Q: An exposed phenylalanine sits in a largely helical patch on this target, an XRE family transcriptional regulator. How does the nanobody meet it?

The target sequence: MQKLTKKQKLRKQELKPKTKLRKERKKHELTTVFMADLIGLKDRRQYEQKESGKAPFHDYEISIISNYFHKTESELFF

The starting nanobody, numbered sequentially along the chain: QVQLQESGGGSVQPGGSLTLSCAASGYTESITVMGWFRQAPGKENEGVAAITWRGGVTTYADSVKGRFTISRDNAKDTVYLRMNSLKPEDTAIYYCASITLDRRRRSASFYWGQGTQVTVSS

Backbone model:
């Protein structure tokens, strides 16, 4: 059984649904349009793909979101 | 860099109204969001309202919905918080905040103003 490398573990984590983030967003009643604008995406569909795990968040996008909610990356993305 | 200057605070009686302003200067073209948070004595910071710069999408804390309105004037790089039906519980220092994004450097920056006092008492 081959163990995942650090990079492979991080990529696997990046491409799973972000259920903690979705919960926090809904708690604050934020639309996916708001989130797309917040991190500089062109439209809400790009954000929705990232939140559902079909595309990764970039590090700076994670930083913006973590700062906005005053929560750690672990609390929201892992 | 962005600098934020709040104004419009003061004292009012319950039921009164105030409008806060926050003028942004510097590299304002990179702003993605501006908003307001507040801190009352002995309490944690509370997000009040925010507006996105590109789409004009607004959000509000439950405690202020229906009473407060955030708006923006992009020509003046200014956001406003119109506060109606003020309650003693709204007494706090109100801070303007902004988030900027440099897509080429893949970096974000966070800026806060110095705060403006709002006092609601009879």
């Amino acid at each position: 059984m081959q163990k995942l490398t650090k990079k492979q573990k991080l990529r696997k984590q990046e491409l799973k649904p972000k259920t903690k983030l979705r919960k926090e967003r809904k708690k604050h009643e934020l639309t996916t349009v708001f989130m797309a604008d917040l991190i500089g995406l062109k439209d809400r569909r790009q954000y929705e793909q990232k939140e559902s795990g079909k595309a990764p968040f970039h590090d700076y996008e994670i930083s913006i979101i973590s700062n906005y909610f005053h929560k750690t990356e672990s609390e929201l993305f892992f | 860099q962005v600098q934020l200057q709040e104004s419009g605070g003061g004292s009012v009686q319950p039921g009164g109204s105030l409008t806060l302003s926050c003028a942004a200067s510097g590299y304002t073209e990179s702003i993605t969001v501006m908003g307001w948070f507040r801190q009352a004595p002995g309490k944690e910071n509370e997000g009040v309202a925010a507006i996105t710069w590109r789409g004009g999408v607004t959000t509000y804390a439950d405690s202020v919905k229906g009473r407060f309105t955030i708006s923006r004037d992009n020509a003046k790089d200014t956001v406003y918080l119109r506060m109606n039906s003020l309650k003693p519980e709204d007494t706090a220092i109100y801070y303007c905040a902004s988030i900027t994004l440099d897509r080429r450097r893949r970096s974000a920056s966070f800026y806060w103003g110095q705060g403006t006092q709002v006092t609601v008492s009879s």

A: All structures and outcomes here are computed predictions, not measurements. The nanobody's CDR2 loop gathers around that phenylalanine, target Phe34, and hydrogen-bonds to nearby Asp37. CDR1 meets target Leu38, while CDR3 lies across target Tyr60, Ile64 and Asn67.

Q: Binder Thr52, in CDR2, touches target Phe34 and hydrogen-bonds to Asp37. Is the Thr52→Leu variant predicted to bind worse than the start?

A: Yes, it is worse, with no reliable placement on the target. Leucine is bulkier and lacks the bonding hydroxyl, and either could matter.

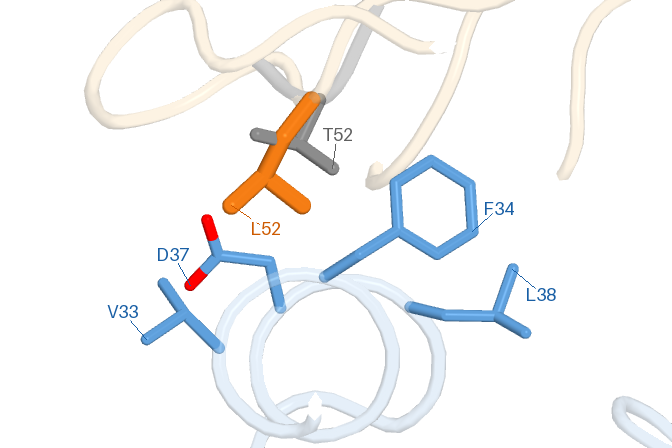
Thr52→Leu laid onto the earlier pose, with the old side chain gray, the new one orange, and target Val33, Phe34, Asp37 and Leu38 blue. The close-ups each come from a single predicted structure, whose polar contacts are dashed; only those that persist from model to model count as bonds in the text.

Q: Binder Val33, in CDR1, rests against target Leu38. Quick check on Val33→Asp: gain, loss, or wash?

A: A predicted loss. No dependable pose emerges, probably because a charge is poorly suited to a hydrophobic contact.

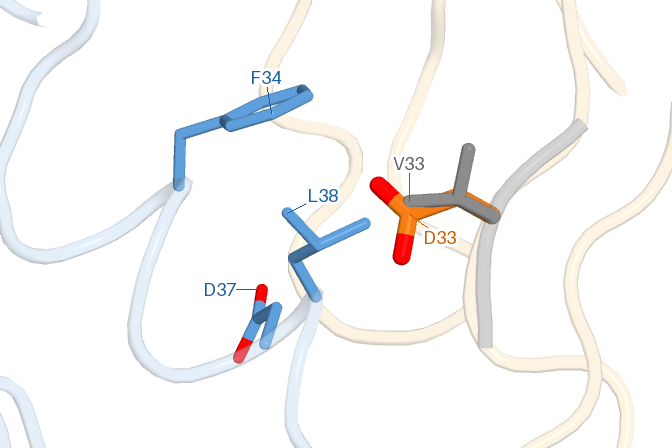
Val33→Asp laid onto the earlier pose, beside target Phe34, Asp37 and Leu38.

Q: Would you expect Thr52→Ile, at the contact with target Phe34 and Asp37, to loosen the binder's hold?

A: Yes, the modelled hold loosens and the pose is uncertain. Isoleucine keeps threonine's branching, so that shape alone seems insufficient.

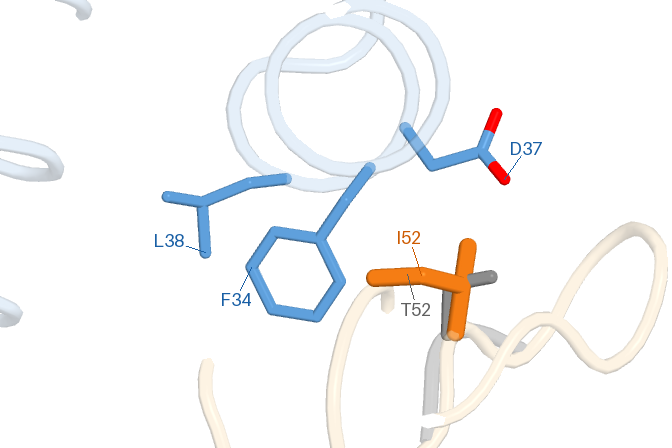
Thr52→Ile laid onto the earlier pose, beside target Phe34, Asp37 and Leu38.

Q: Is Val33→Ser, replacing the valine against target Leu38, predicted to bind worse?

A: Yes, and it finds no convincing pose. Serine is uncharged, which suggests that losing valine's hydrophobic surface is costly in itself.

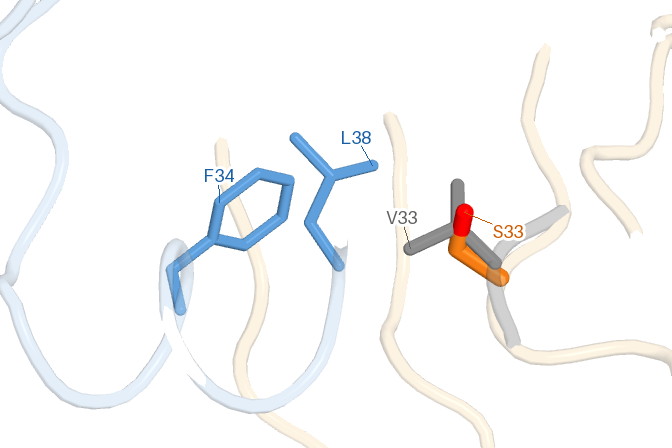
Val33→Ser laid onto the earlier pose, beside target Phe34 and Leu38.

Q: Thr52→Asp changes the threonine bonded to target Asp37. Gain, loss, or wash?

A: A computed loss, with the placement unresolved. The two carboxylates would probably repel, and like leucine and isoleucine, aspartate has no hydroxyl to donate the bond.

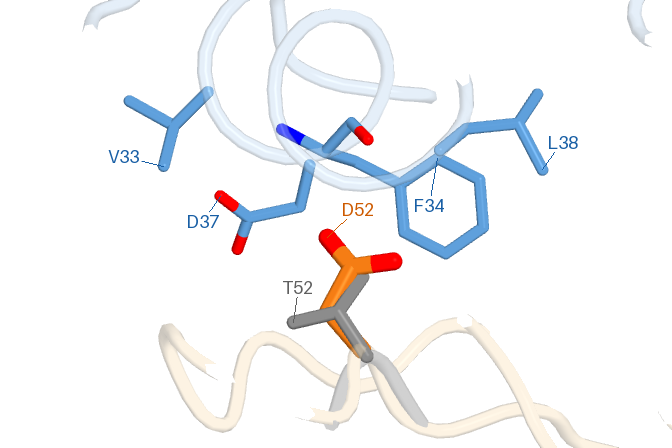
Thr52→Asp laid onto the earlier pose, beside target Val33, Phe34, Asp37 and Leu38.

Q: Binder Thr32, in CDR1, hydrogen-bonds to the backbone of target Leu38. Would Thr32→Ala loosen the hold?

A: Yes, it is predicted to loosen, leaving no trustworthy pose. Alanine's side chain cannot hydrogen-bond, which may cost the loop an anchor.

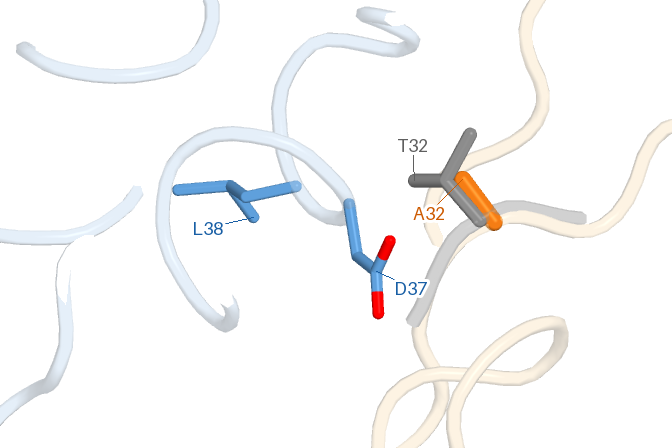
Thr32→Ala beside target Asp37 and Leu38.

Q: Binder Arg106, in CDR3, leans on target Tyr60. Is Arg106→Met predicted to bind worse than the start?

A: No, it is better, and it replaces the start as the working design. Methionine touches target His58 as well as Tyr60. A flexible, uncharged chain plausibly suits those rings better.

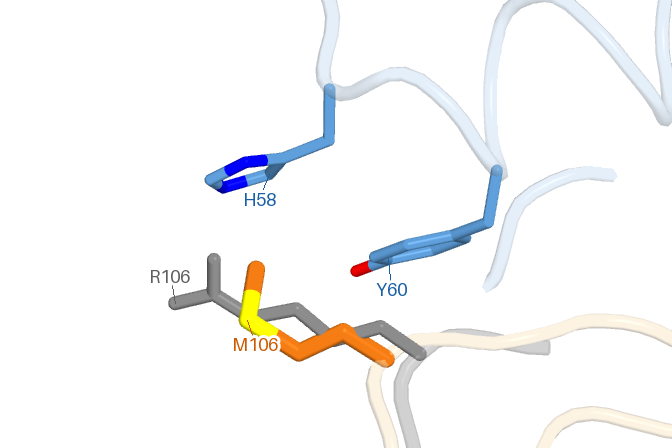
Arg106→Met beside target His58 and Tyr60.

Q: Binder Arg103, in CDR3, hydrogen-bonds to the backbone of target Gly40. Is Arg103→Thr a gain, loss, or wash?

A: A large predicted loss against the working design, with no reliable pose. Threonine is probably too short to reach that backbone.

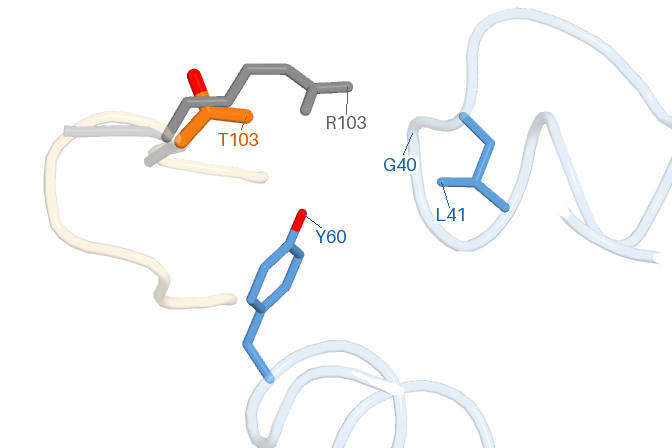
Arg103→Thr beside target Gly40, Leu41 and Tyr60.

Q: Binder Ala108, in CDR3, sits against target Ile64. Would you expect Ala108→Asp to loosen the hold?

A: Yes, the modelled hold loosens greatly, and the placement becomes doubtful. Pressing a larger, charged group against isoleucine is probably costly.

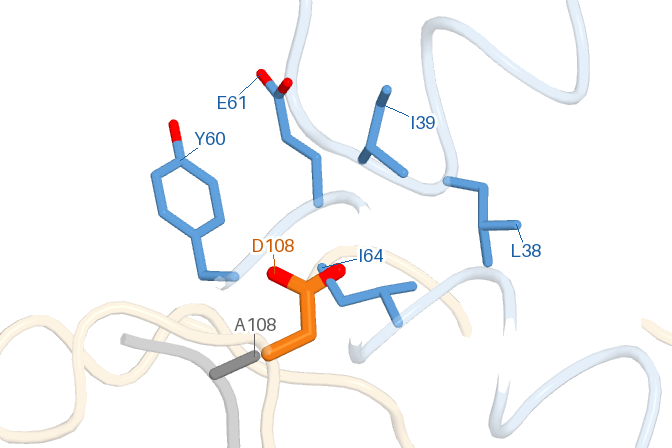
Ala108→Asp laid onto the earlier pose, beside target Leu38, Ile39, Tyr60, Glu61 and Ile64.

Q: Binder Ile99, in CDR3, also touches target Ile64. Is Ile99→Met predicted to bind worse than the working design?

A: Yes, far worse, without a dependable pose. Methionine is hydrophobic too, so its different shape or greater flexibility may be responsible.

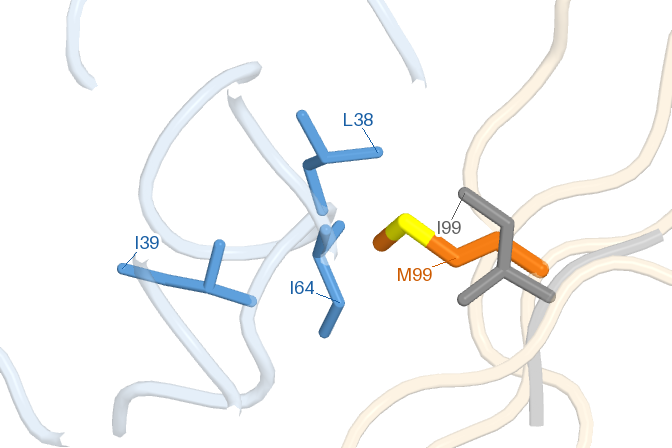
Ile99→Met laid onto the earlier pose, beside target Leu38, Ile39 and Ile64.

Q: Binder Arg54, in CDR2, forms a salt bridge with target Asp37, bonds to the Leu41 and Lys42 backbones, and lies against Lys42. Arg54→Tyr: gain, loss, or wash?

A: A large computed loss, and no clear pose emerges. Tyrosine lacks arginine's positive charge and multiple hydrogen-bond donors, which likely undoes that network.

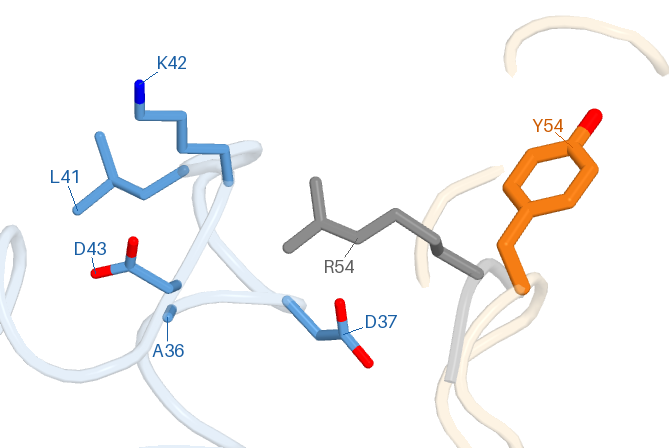
Arg54→Tyr beside target Ala36, Asp37, Leu41, Lys42 and Asp43.

Q: Binder Phe110, in CDR3, contacts target Ile64 and Asn67. Would Phe110→Tyr loosen the hold?

A: Yes, it is predicted to loosen. Tyrosine touches and hydrogen-bonds to target Asn67 but leaves Ile64. Accommodating the hydroxyl may place the rigid ring awkwardly.

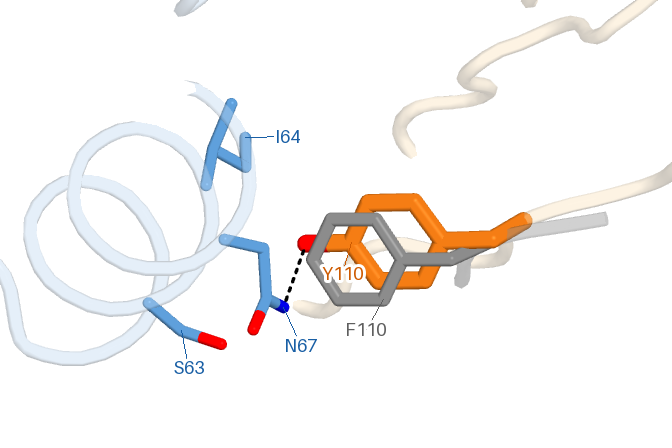
Phe110→Tyr beside target Ser63, Ile64 and Asn67.

Q: Is Ile99→Phe, replacing the isoleucine against target Ile64, predicted to bind worse?

A: No, it is better, and the mutation joins Met106 in the working design. The ring reaches target Leu38, Asn67 and Tyr68. Binder Thr32, Val33 and Leu101 also gain contacts with target Leu38, Phe34 and Ile64, respectively. A broad, rigid ring may fill this space better than isoleucine or methionine.

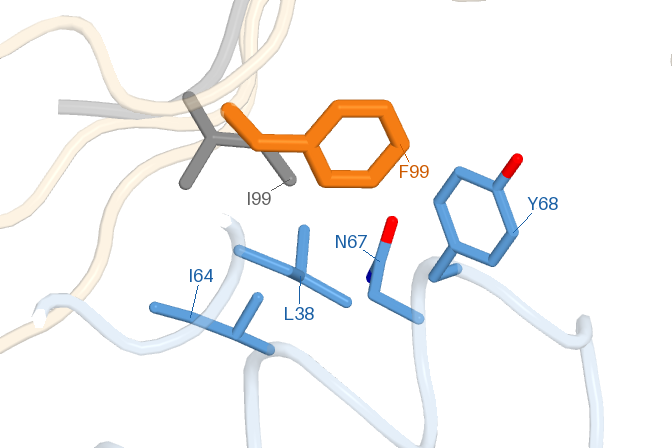
Ile99→Phe beside target Leu38, Ile64, Asn67 and Tyr68.

Q: Binder Val33 now touches target Phe34 and Leu38. Val33→Ile: gain, loss, or wash?

A: A large predicted loss. Isoleucine keeps both contacts, but binder Phe99 loses target Leu38, and binder Leu101 loses target Ile64. The extra carbon may crowd the interface. With aspartate and serine also faring worse, this position seems to need something both small and hydrophobic.

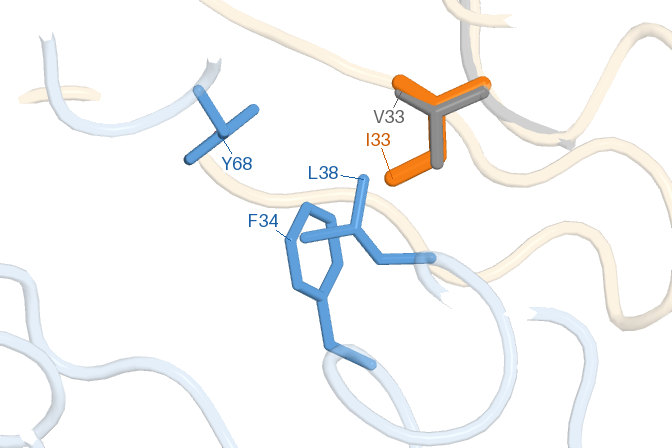
Val33→Ile beside target Phe34, Leu38 and Tyr68.

Q: Binder Phe110 now lies against target Ser63, Ile64 and Asn67. Would you expect Phe110→Gln to loosen the hold?

A: No, the modelled hold tightens, and Gln110 enters the working design. It touches and hydrogen-bonds to target Asn67, while binder Ala108 gains target Ser63. Binder Arg54 loses its bond to target Leu41, and binder Phe99 loses target Leu38. Tyrosine makes the same Asn67 contacts, so they alone cannot explain the gain. Perhaps the slimmer, more flexible glutamine makes them with less strain.

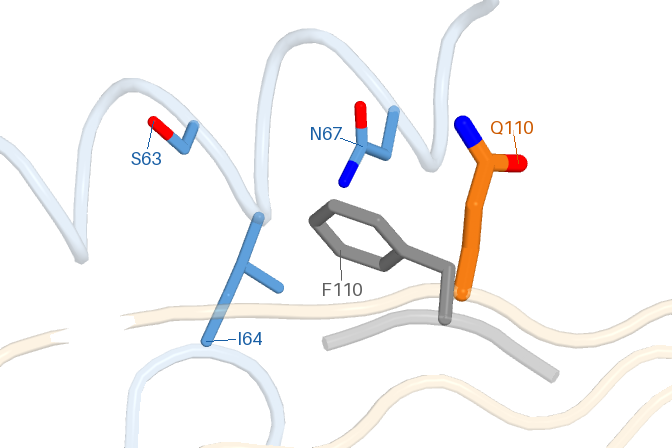
Phe110→Gln beside target Ser63, Ile64 and Asn67.

Q: Binder Phe99 now contacts target Ile64, Asn67 and Tyr68. Is Phe99→Leu predicted to bind worse?

A: Yes, far worse, so phenylalanine stays. Leucine keeps target Asn67 and Tyr68 but loses Ile64. Binder Thr32 loses its bond and contact with target Leu38, and binder Val33 trades target Phe34 for Tyr68. Binder Thr52 and Val57 pick up target Leu38 and Asp37, respectively. The smaller side chain seems to let the nanobody shift, unseating CDR1.

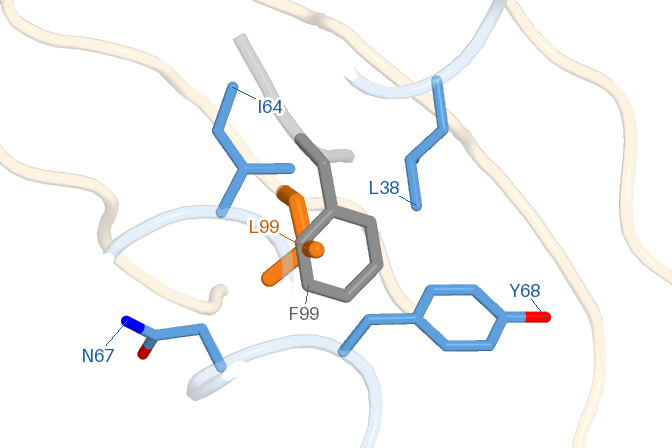
Phe99→Leu beside target Leu38, Ile64, Asn67 and Tyr68.

Q: Which design comes out best overall?

A: The one carrying Arg106→Met, Ile99→Phe and Phe110→Gln. It is predicted to bind far better than the start, and its interface is modelled with confidence.

Its sequence: QVQLQESGGGSVQPGGSLTLSCAASGYTESITVMGWFRQAPGKENEGVAAITWRGGVTTYADSVKGRFTISRDNAKDTVYLRMNSLKPEDTAIYYCASFTLDRRRMSASQYWGQGTQVTVSS

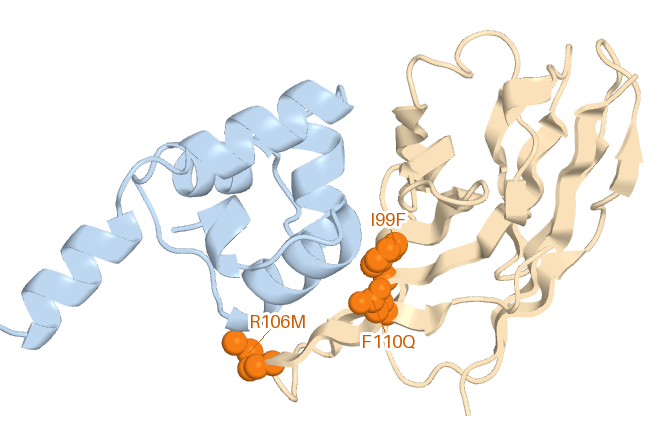
The whole final complex, with the target pale blue, the binder pale orange, and the mutated side chains Phe99, Met106 and Gln110 as orange spheres.

Q: What does this target want from a binder?

A: The predictions favor hydrophobic contact held in place by specific polar bonds. Target Asp37 is best served by a small hydroxyl side chain at binder position 52 and an arginine at 54. Binder Thr32 and Arg103 supply bonds to the target's backbone. Against target Phe34 and Leu38, binder position 33 favors valine over both polar residues and the larger isoleucine.

Along the target helix bearing Tyr60 to Tyr68, the predictions favor a binder with an aromatic ring at 99, methionine at 106, alanine at 108 and a flexible amide at 110. They argue against removing the polar anchors, placing aspartate at 33, 52 or 108, using methionine or leucine at 99, or putting tyrosine at 110. Similar chemistry does not guarantee a similar fit, so each mutation is best judged by what it does across the whole interface.